The binder covers a surface made of one helix, a stretch of strands and their adjoining loops. Exposed backbone and hydrophobic side chains lie there among charged residues. The surface belongs to a virion structural protein from an unclassified Caudoviricetes virus, possibly just one domain of it.

Target sequence: MSLAGAILISTTIVSGIYAGGSSETTTKMESIDSCWKAVGAIQDTTAANGTKVKVVRTQAGVVLEYEFDNKNIRREMSCVSM

Starting antibody Fv: VH: QVQLQESGPGLVAPSQSLSITCTVSGFSLTSVFINWVRQPPGKGLEWLGMIGGSGYTDYNSALKSRLSISKDNSKSQVFLKMNSLHTDDTARYYCARIDGYFIDYWGQGTTVTVSS VL: DIVLTQSPASLSASVGETVTITCRASGNIGSNLAWYQQKQGKSPQLLVYYADDLADGVPSRFSGSGSGTQYSLKINSLQPDDFGSYYCQHDKVLTATFGGGTKLEIK

Folding the sequences together gives this model.
Amino acid sequence: MSLAGAILISTTIVSGIYAGGSSETTTKMESIDSCWKAVGAIQDTTAANGTKVKVVRTQAGVVLEYEFDNKNIRREMSCVSM
Amino acid sequence: QVQLQESGPGLVAPSQSLSITCTVSGFSLTSVFINWVRQPPGKGLEWLGMIGGSGYTDYNSALKSRLSISKDNSKSQVFLKMNSLHTDDTARYYCARIDGYFIDYWGQGTTVTVSS
Amino acid sequence: DIVLTQSPASLSASVGETVTITCRASGNIGSNLAWYQQKQGKSPQLLVYYADDLADGVPSRFSGSGSGTQYSLKINSLQPDDFGSYYCQHDKVLTATFGGGTKLEIK
């Protein structure tokens, strides 16, 4: 997968009425296509219980904004070719 | 003044290829997503595919083997190519912009007729 | 792939009536759904995004609602200018899908 590989970079920012935080993950993906399919799957999973999920397209990638358990969640995702 | 303008061949024979150019103004292609949508006469809208600011493309799965979308950022042009045309590909073809949250601008569309 | 099923395919109503058009998604779409109006011979125009947010300049007699897999567009107090076709659209990351459309005819 060397020439077609990709990295999914996901940064999750949590804020609300109590202490917020952030985390970042990177995941090696087989290709840029599989990376963007994974972003779509994350959108689907986030929406699965009827949660309203706003999708924001940016130059870098995709941001999901939603509320869960009285917290505001912002999940910033991008796919970077290896 | 955001504008999108499609330019295509008008009439094309079956089995040949279709090429349509979307020329944009008032914004940069590096910061938006451009979608291609078609509408056969008297019928509904069908999404064909898209190209993002980074150049990533995706396509309607039923048409993917026949479609190619590309762009030239410096010329402010997006290109749609469709191979192996059928008469059922007769439609009005649109390019449409997503900037941020929603599709906000459509071109006027260009009609392509596939006929002998 | 998400499939959108729009109903009814067509309807006729009189000026002043209230109509509702529906859009059902084959899976949860998180209210990532837009409604477009297309008048005869024109390009589509955005009416509603994120299921219930009105686009700029759209009269308040239009309203969207729904969540999960079930969505509706309601038009109160129909005006002559409201006839045409209406399409729902789901936007999943880098792909889009349109419903089959609803043709609204004013009697």

All structures and binding outcomes here are computer predictions, not measurements. Binder residues are labelled HC (heavy chain) or LC (light chain), and numbering runs sequentially along each chain. Each variant is built on the best design so far, the incumbent, and compared with it.

## Variant 1: CDR-H1 and CDR-H3

HC Ser31Asn + HC Gly100Glu brings no predicted change from the incumbent. HC Asn31 only grazes target Gln59, where serine rested. HC Glu100 keeps the backbone hydrogen bond with target Arg57 and adds contact with target Val56, so there appears to be room for a side chain.

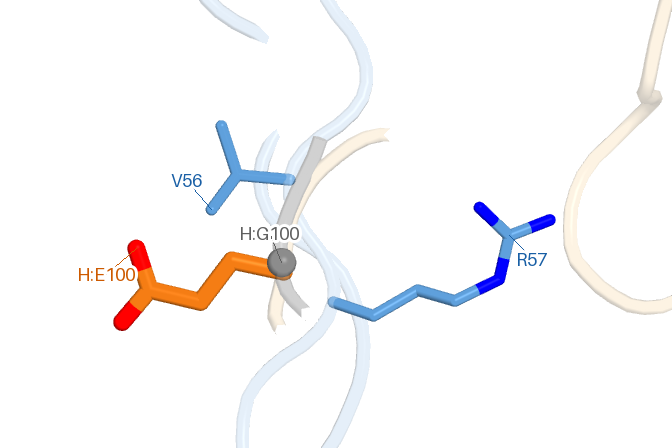
HC Gly100Glu beside target Val56 and Arg57, with the old residue gray, the new one orange and the target's blue. Only one of the repeated predictions is pictured each time, with dashes for its possible hydrogen bonds; the description keeps to bonds found in a majority of the models.

## Variant 2: Aspartate in CDR-L1

The LC Gly30Asp variant is predicted to bind far worse. Glycine's backbone hydrogen-bonds to that of target Val53, whereas the variant cannot be placed reliably. A charged side chain may not fit so close an approach.

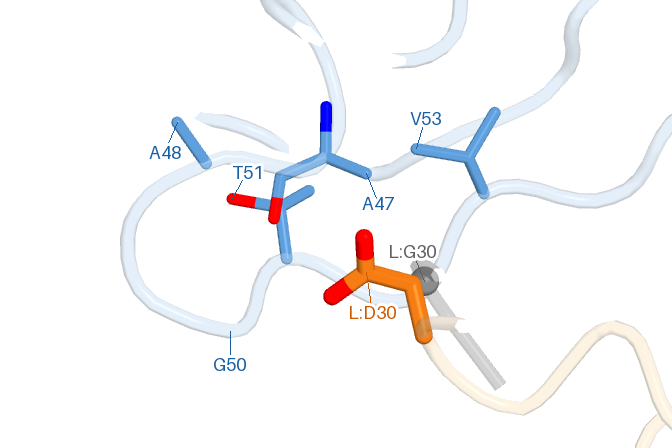
LC Gly30Asp with target Ala47, Ala48, Gly50, Thr51 and Val53.

## Variant 3: Methionine in CDR-H1

HC Phe33Met is modelled as affinity-preserving. Methionine lies against target Arg57 as the ring did, suggesting that either hydrophobic group can cover it. Elsewhere, LC Lys92 loses its packing against target Asp44.

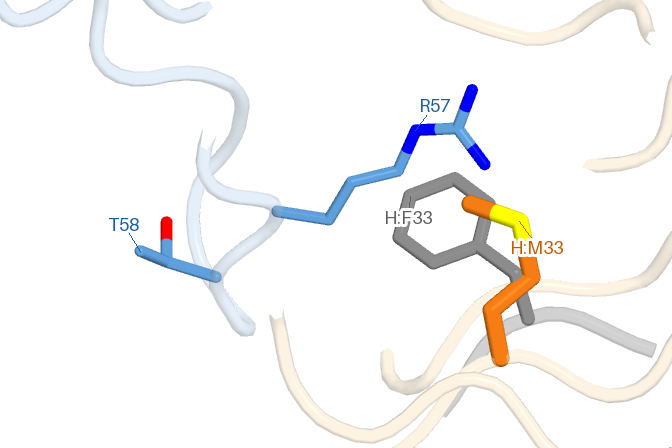
HC Phe33Met beside target Arg57 and Thr58.

## Variant 4: CDR-H1 and CDR-H2

The short version for HC Phe33Trp + HC Gly53Ser: better predicted binding, and a new incumbent. HC Trp33 still covers target Arg57, but also reaches Gly61 and Val62 and hydrogen-bonds to the Thr58 backbone, something phenylalanine's ring cannot do. HC Ser53 bonds to the backbone of target Thr58 and Gln59, where glycine had no stable contact.

Further off, HC Tyr56 gains a hydrogen bond to target Asp33, and LC Asp53 a salt bridge with target Lys54. Satisfying exposed backbone plausibly helps, though neither swap can be credited alone.

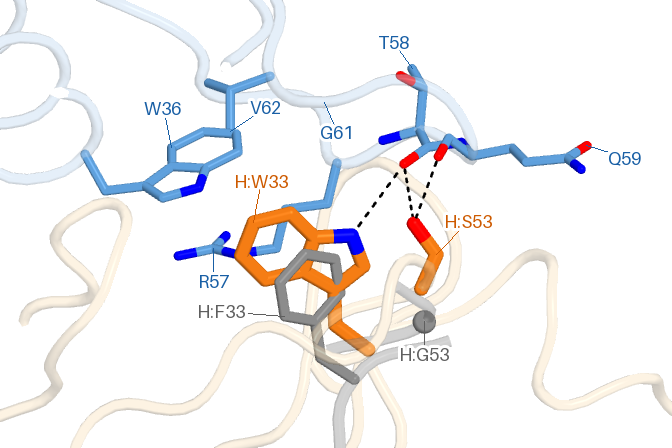
HC Phe33Trp + HC Gly53Ser among target Trp36, Arg57, Thr58, Gln59, Gly61 and Val62.

## Variant 5: A pair of glycines

HC Gly100Ser + LC Gly30Gln is a predicted regression from the incumbent. HC Ser100 retains the backbone bond with target Arg57. LC Gln30 trades its bond with target Val53 for contact with Ala47, and other LC contacts fall away. Given the earlier aspartate result, losing LC Gly30 is the likelier cause.

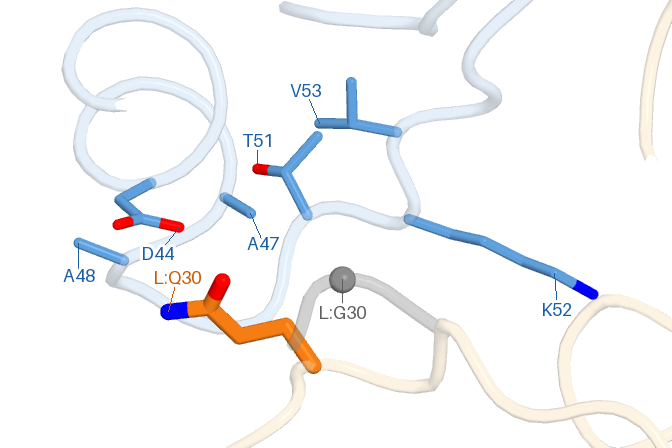
LC Gly30Gln near target Ala47, Lys52 and Val53.

## Variant 6: CDR-H2 and CDR-L2

The HC Tyr56Leu + LC Asp52Pro variant is expected to bind about equally well. Leucine stays on target Trp36 but gives up Ile32 and Asp33, and proline removes a salt bridge with target Lys52. Those contacts may be dispensable, or offset by new ones from LC Asp91 to target Gln43 and Arg57.

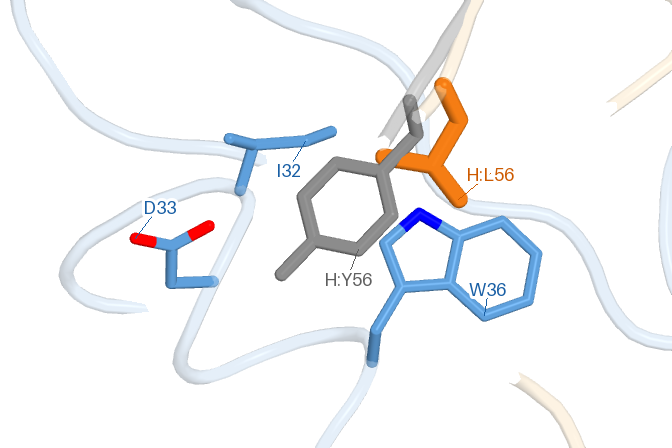
HC Tyr56Leu with target Ile32, Asp33 and Trp36.

## Variant 7: CDR-L1 and CDR-L3

LC Asn28Met + LC Leu94Val is computed to preserve affinity. Methionine, like asparagine, merely skims the target around Ala48. Valine maintains leucine's hydrophobic contact with target Trp36.

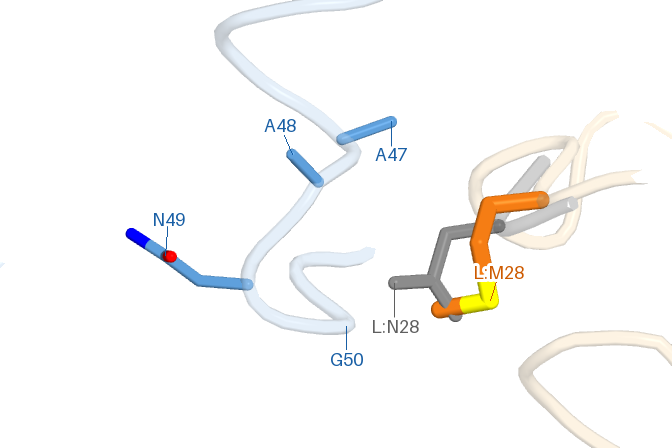
LC Asn28Met beside target Ala47, Ala48, Asn49 and Gly50.

## Variant 8: Arginine and isoleucine

In short, HC Ser53Arg + LC Asp52Ile means far worse predicted binding. Arginine bonds to the backbone of target Arg57 instead of Thr58 and Gln59, and HC Trp33 loses its hold on target Thr58, Gly61 and Val62. Isoleucine drops the salt bridge with target Lys52, but that loss was tolerated in the proline variant. The bulky arginine probably disrupts the fit around HC Trp33.

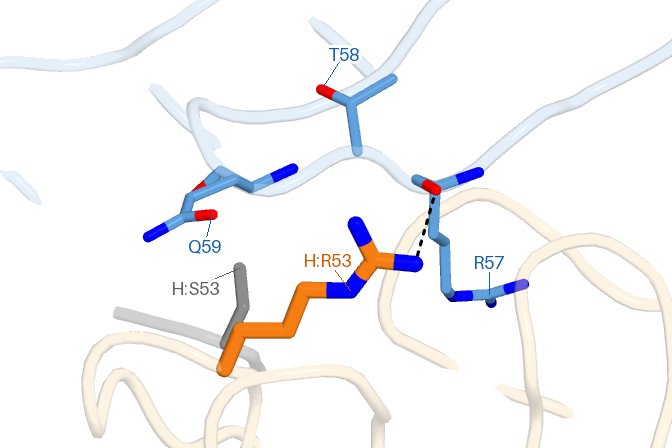
HC Ser53Arg with target Arg57, Thr58 and Gln59.

## Variant 9: A pair of tyrosines

HC Tyr56His + HC Tyr101Ile leaves predicted binding level with the incumbent. Histidine retains only target Trp36, while isoleucine leaves target Val56 and just brushes Val55 and Arg57. Neither tyrosine seems essential in this setting.

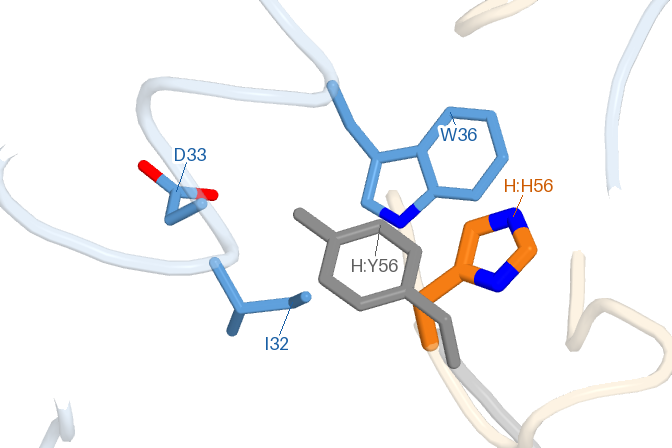
HC Tyr56His beside target Ile32, Asp33 and Trp36.

## Variant 10: HC positions 31 and 56

The HC Ser31Ile + HC Tyr56Arg variant is predicted to bind worse. HC position 31 remains at the fringe of target Gln59. Arginine keeps only target Trp36, as leucine and histidine did, but now HC Trp33 also slips off target Gly61 and Val62. That indirect loss may explain the decline, though either swap could cause it.

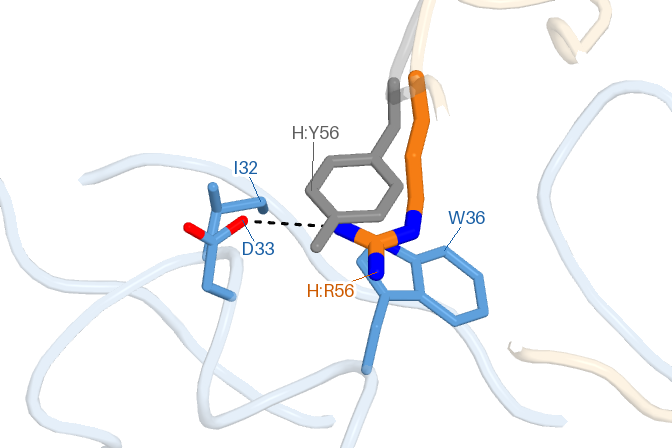
HC Tyr56Arg near target Ile32, Asp33 and Trp36.

## Variant 11: Tyrosine in CDR-L3

LC Asp91Tyr comes out as affinity-preserving in the prediction. The salt bridge with target Arg57 gives way to packing against that arginine and a backbone hydrogen bond to target Gln43. LC Asn32 also engages target Val55, so gains and losses may cancel.

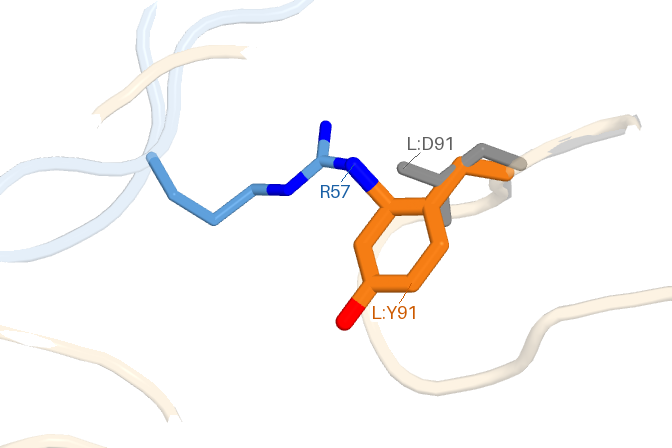
LC Asp91Tyr beside target Arg57.

## Variant 12: Valine in CDR-H3

The short version for HC Tyr101Val: no change in expected binding. Both side chains rest on target Val56, and a small hydrophobic group seems sufficient for that job.

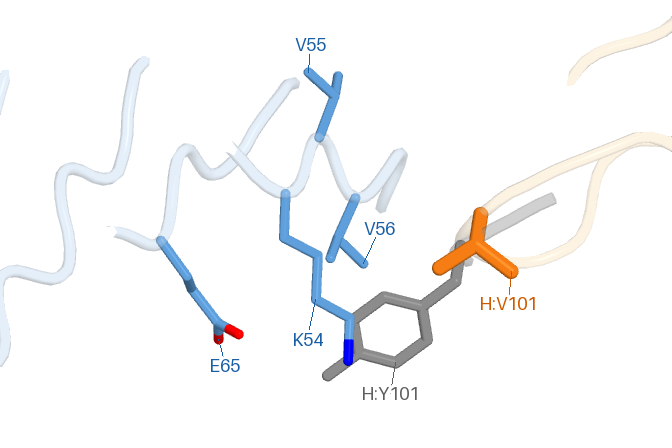
HC Tyr101Val with target Lys54, Val55, Val56 and Glu65.

## Variant 13: Phenylalanine in CDR-L3

LC Leu94Phe is a predicted improvement on the incumbent and is carried forward. Its partner remains target Trp36, whose broad indole may suit an aromatic ring better than leucine or valine. Contacts also shift elsewhere, with HC Met50 meeting target Arg57 and LC Asn32 meeting target Val55.

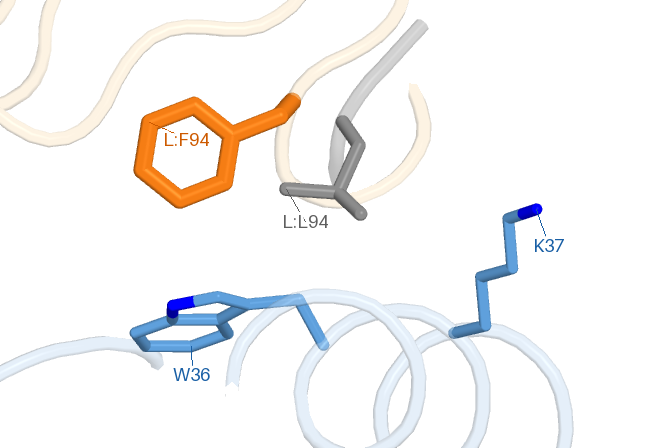
LC Leu94Phe beside target Trp36 and Lys37.

## Variant 14: CDR-H2 and CDR-L1

The HC Gly52Ile + LC Ser31Tyr variant is predicted to bind better and becomes the incumbent. Isoleucine reaches target Trp36 from a position that had no lasting contact, and tyrosine takes over serine's place against target Lys52. HC Tyr101 also picks up target Lys54, Arg57 and Glu65, although HC Met50 leaves that arginine. Burying more of the target's tryptophan and lysine stem could explain the gain, but the swaps are not tested separately.

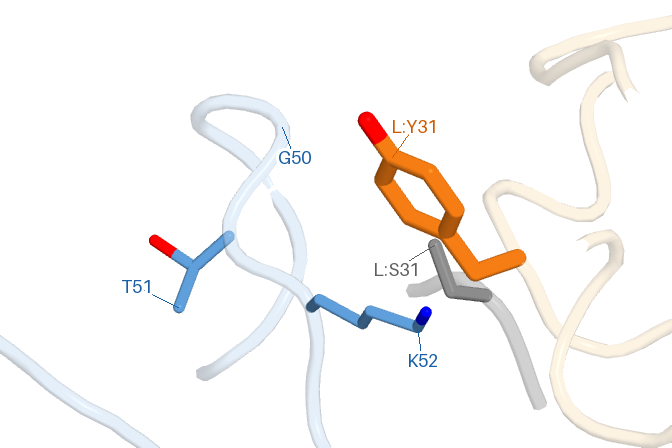
LC Ser31Tyr with target Gly50, Thr51 and Lys52.

## Variant 15: CDR-H2 and CDR-L3

HC Ser54Gln + LC Val93Ile is modelled as leaving affinity about the same, so the incumbent stays. Glutamine newly touches target Trp36 and bonds to the Ala60 backbone. Isoleucine keeps target Val55 and Val62 and adds packing against Val39 and Gln43. However, valine's backbone bond to target Gln43 disappears and HC Trp33 loses target Gly61, perhaps offsetting the additions.

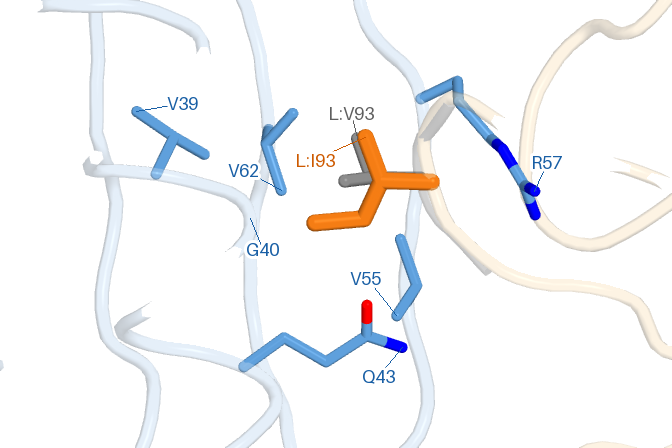
LC Val93Ile among target Val39, Gln43, Val55 and Val62.

## What this target wants

The best design is variant 14, carrying HC Phe33Trp + HC Gly52Ile + HC Gly53Ser + LC Ser31Tyr + LC Leu94Phe. Its interface is modelled with confidence, and its predicted binding is far better than the starting design's.

Final sequence: VH: QVQLQESGPGLVAPSQSLSITCTVSGFSLTSVWINWVRQPPGKGLEWLGMIISSGYTDYNSALKSRLSISKDNSKSQVFLKMNSLHTDDTARYYCARIDGYFIDYWGQGTTVTVSS VL: DIVLTQSPASLSASVGETVTITCRASGNIGYNLAWYQQKQGKSPQLLVYYADDLADGVPSRFSGSGSGTQYSLKINSLQPDDFGSYYCQHDKVFTATFGGGTKLEIK

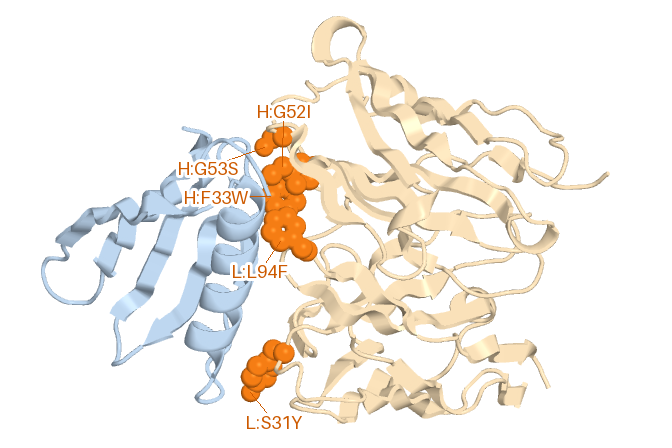
The final complex, with the target pale blue, the binder pale orange and side chains changed from the start as orange spheres.

The predictions favor a binder that engages the target's backbone from Arg57 to Gln59. Tryptophan at HC 33 and a small hydrogen-bonding serine at HC 53 do this together, alongside the backbone of HC 100. They also favor hydrophobic cover for target Trp36, with an aromatic ring at LC 94. Isoleucine at HC 52 adds to that cover and is favored in combination with tyrosine at LC 31, which lies against target Lys52.

LC Asp52, Asp53, Asp91 and Lys92 complement the target's charges, though the bridges from LC 52 and LC 91 appear replaceable. HC 56 accepts leucine or histidine in the pairs tried, and HC 101 accepts smaller hydrophobic residues, at least before its tyrosine gains extra contacts.

The predictions argue against replacing LC Gly30, against arginine at HC 53 and, less clearly, against arginine at HC 56. Above all, they favor additions that leave HC Trp33 seated against target Thr58, Gly61 and Val62.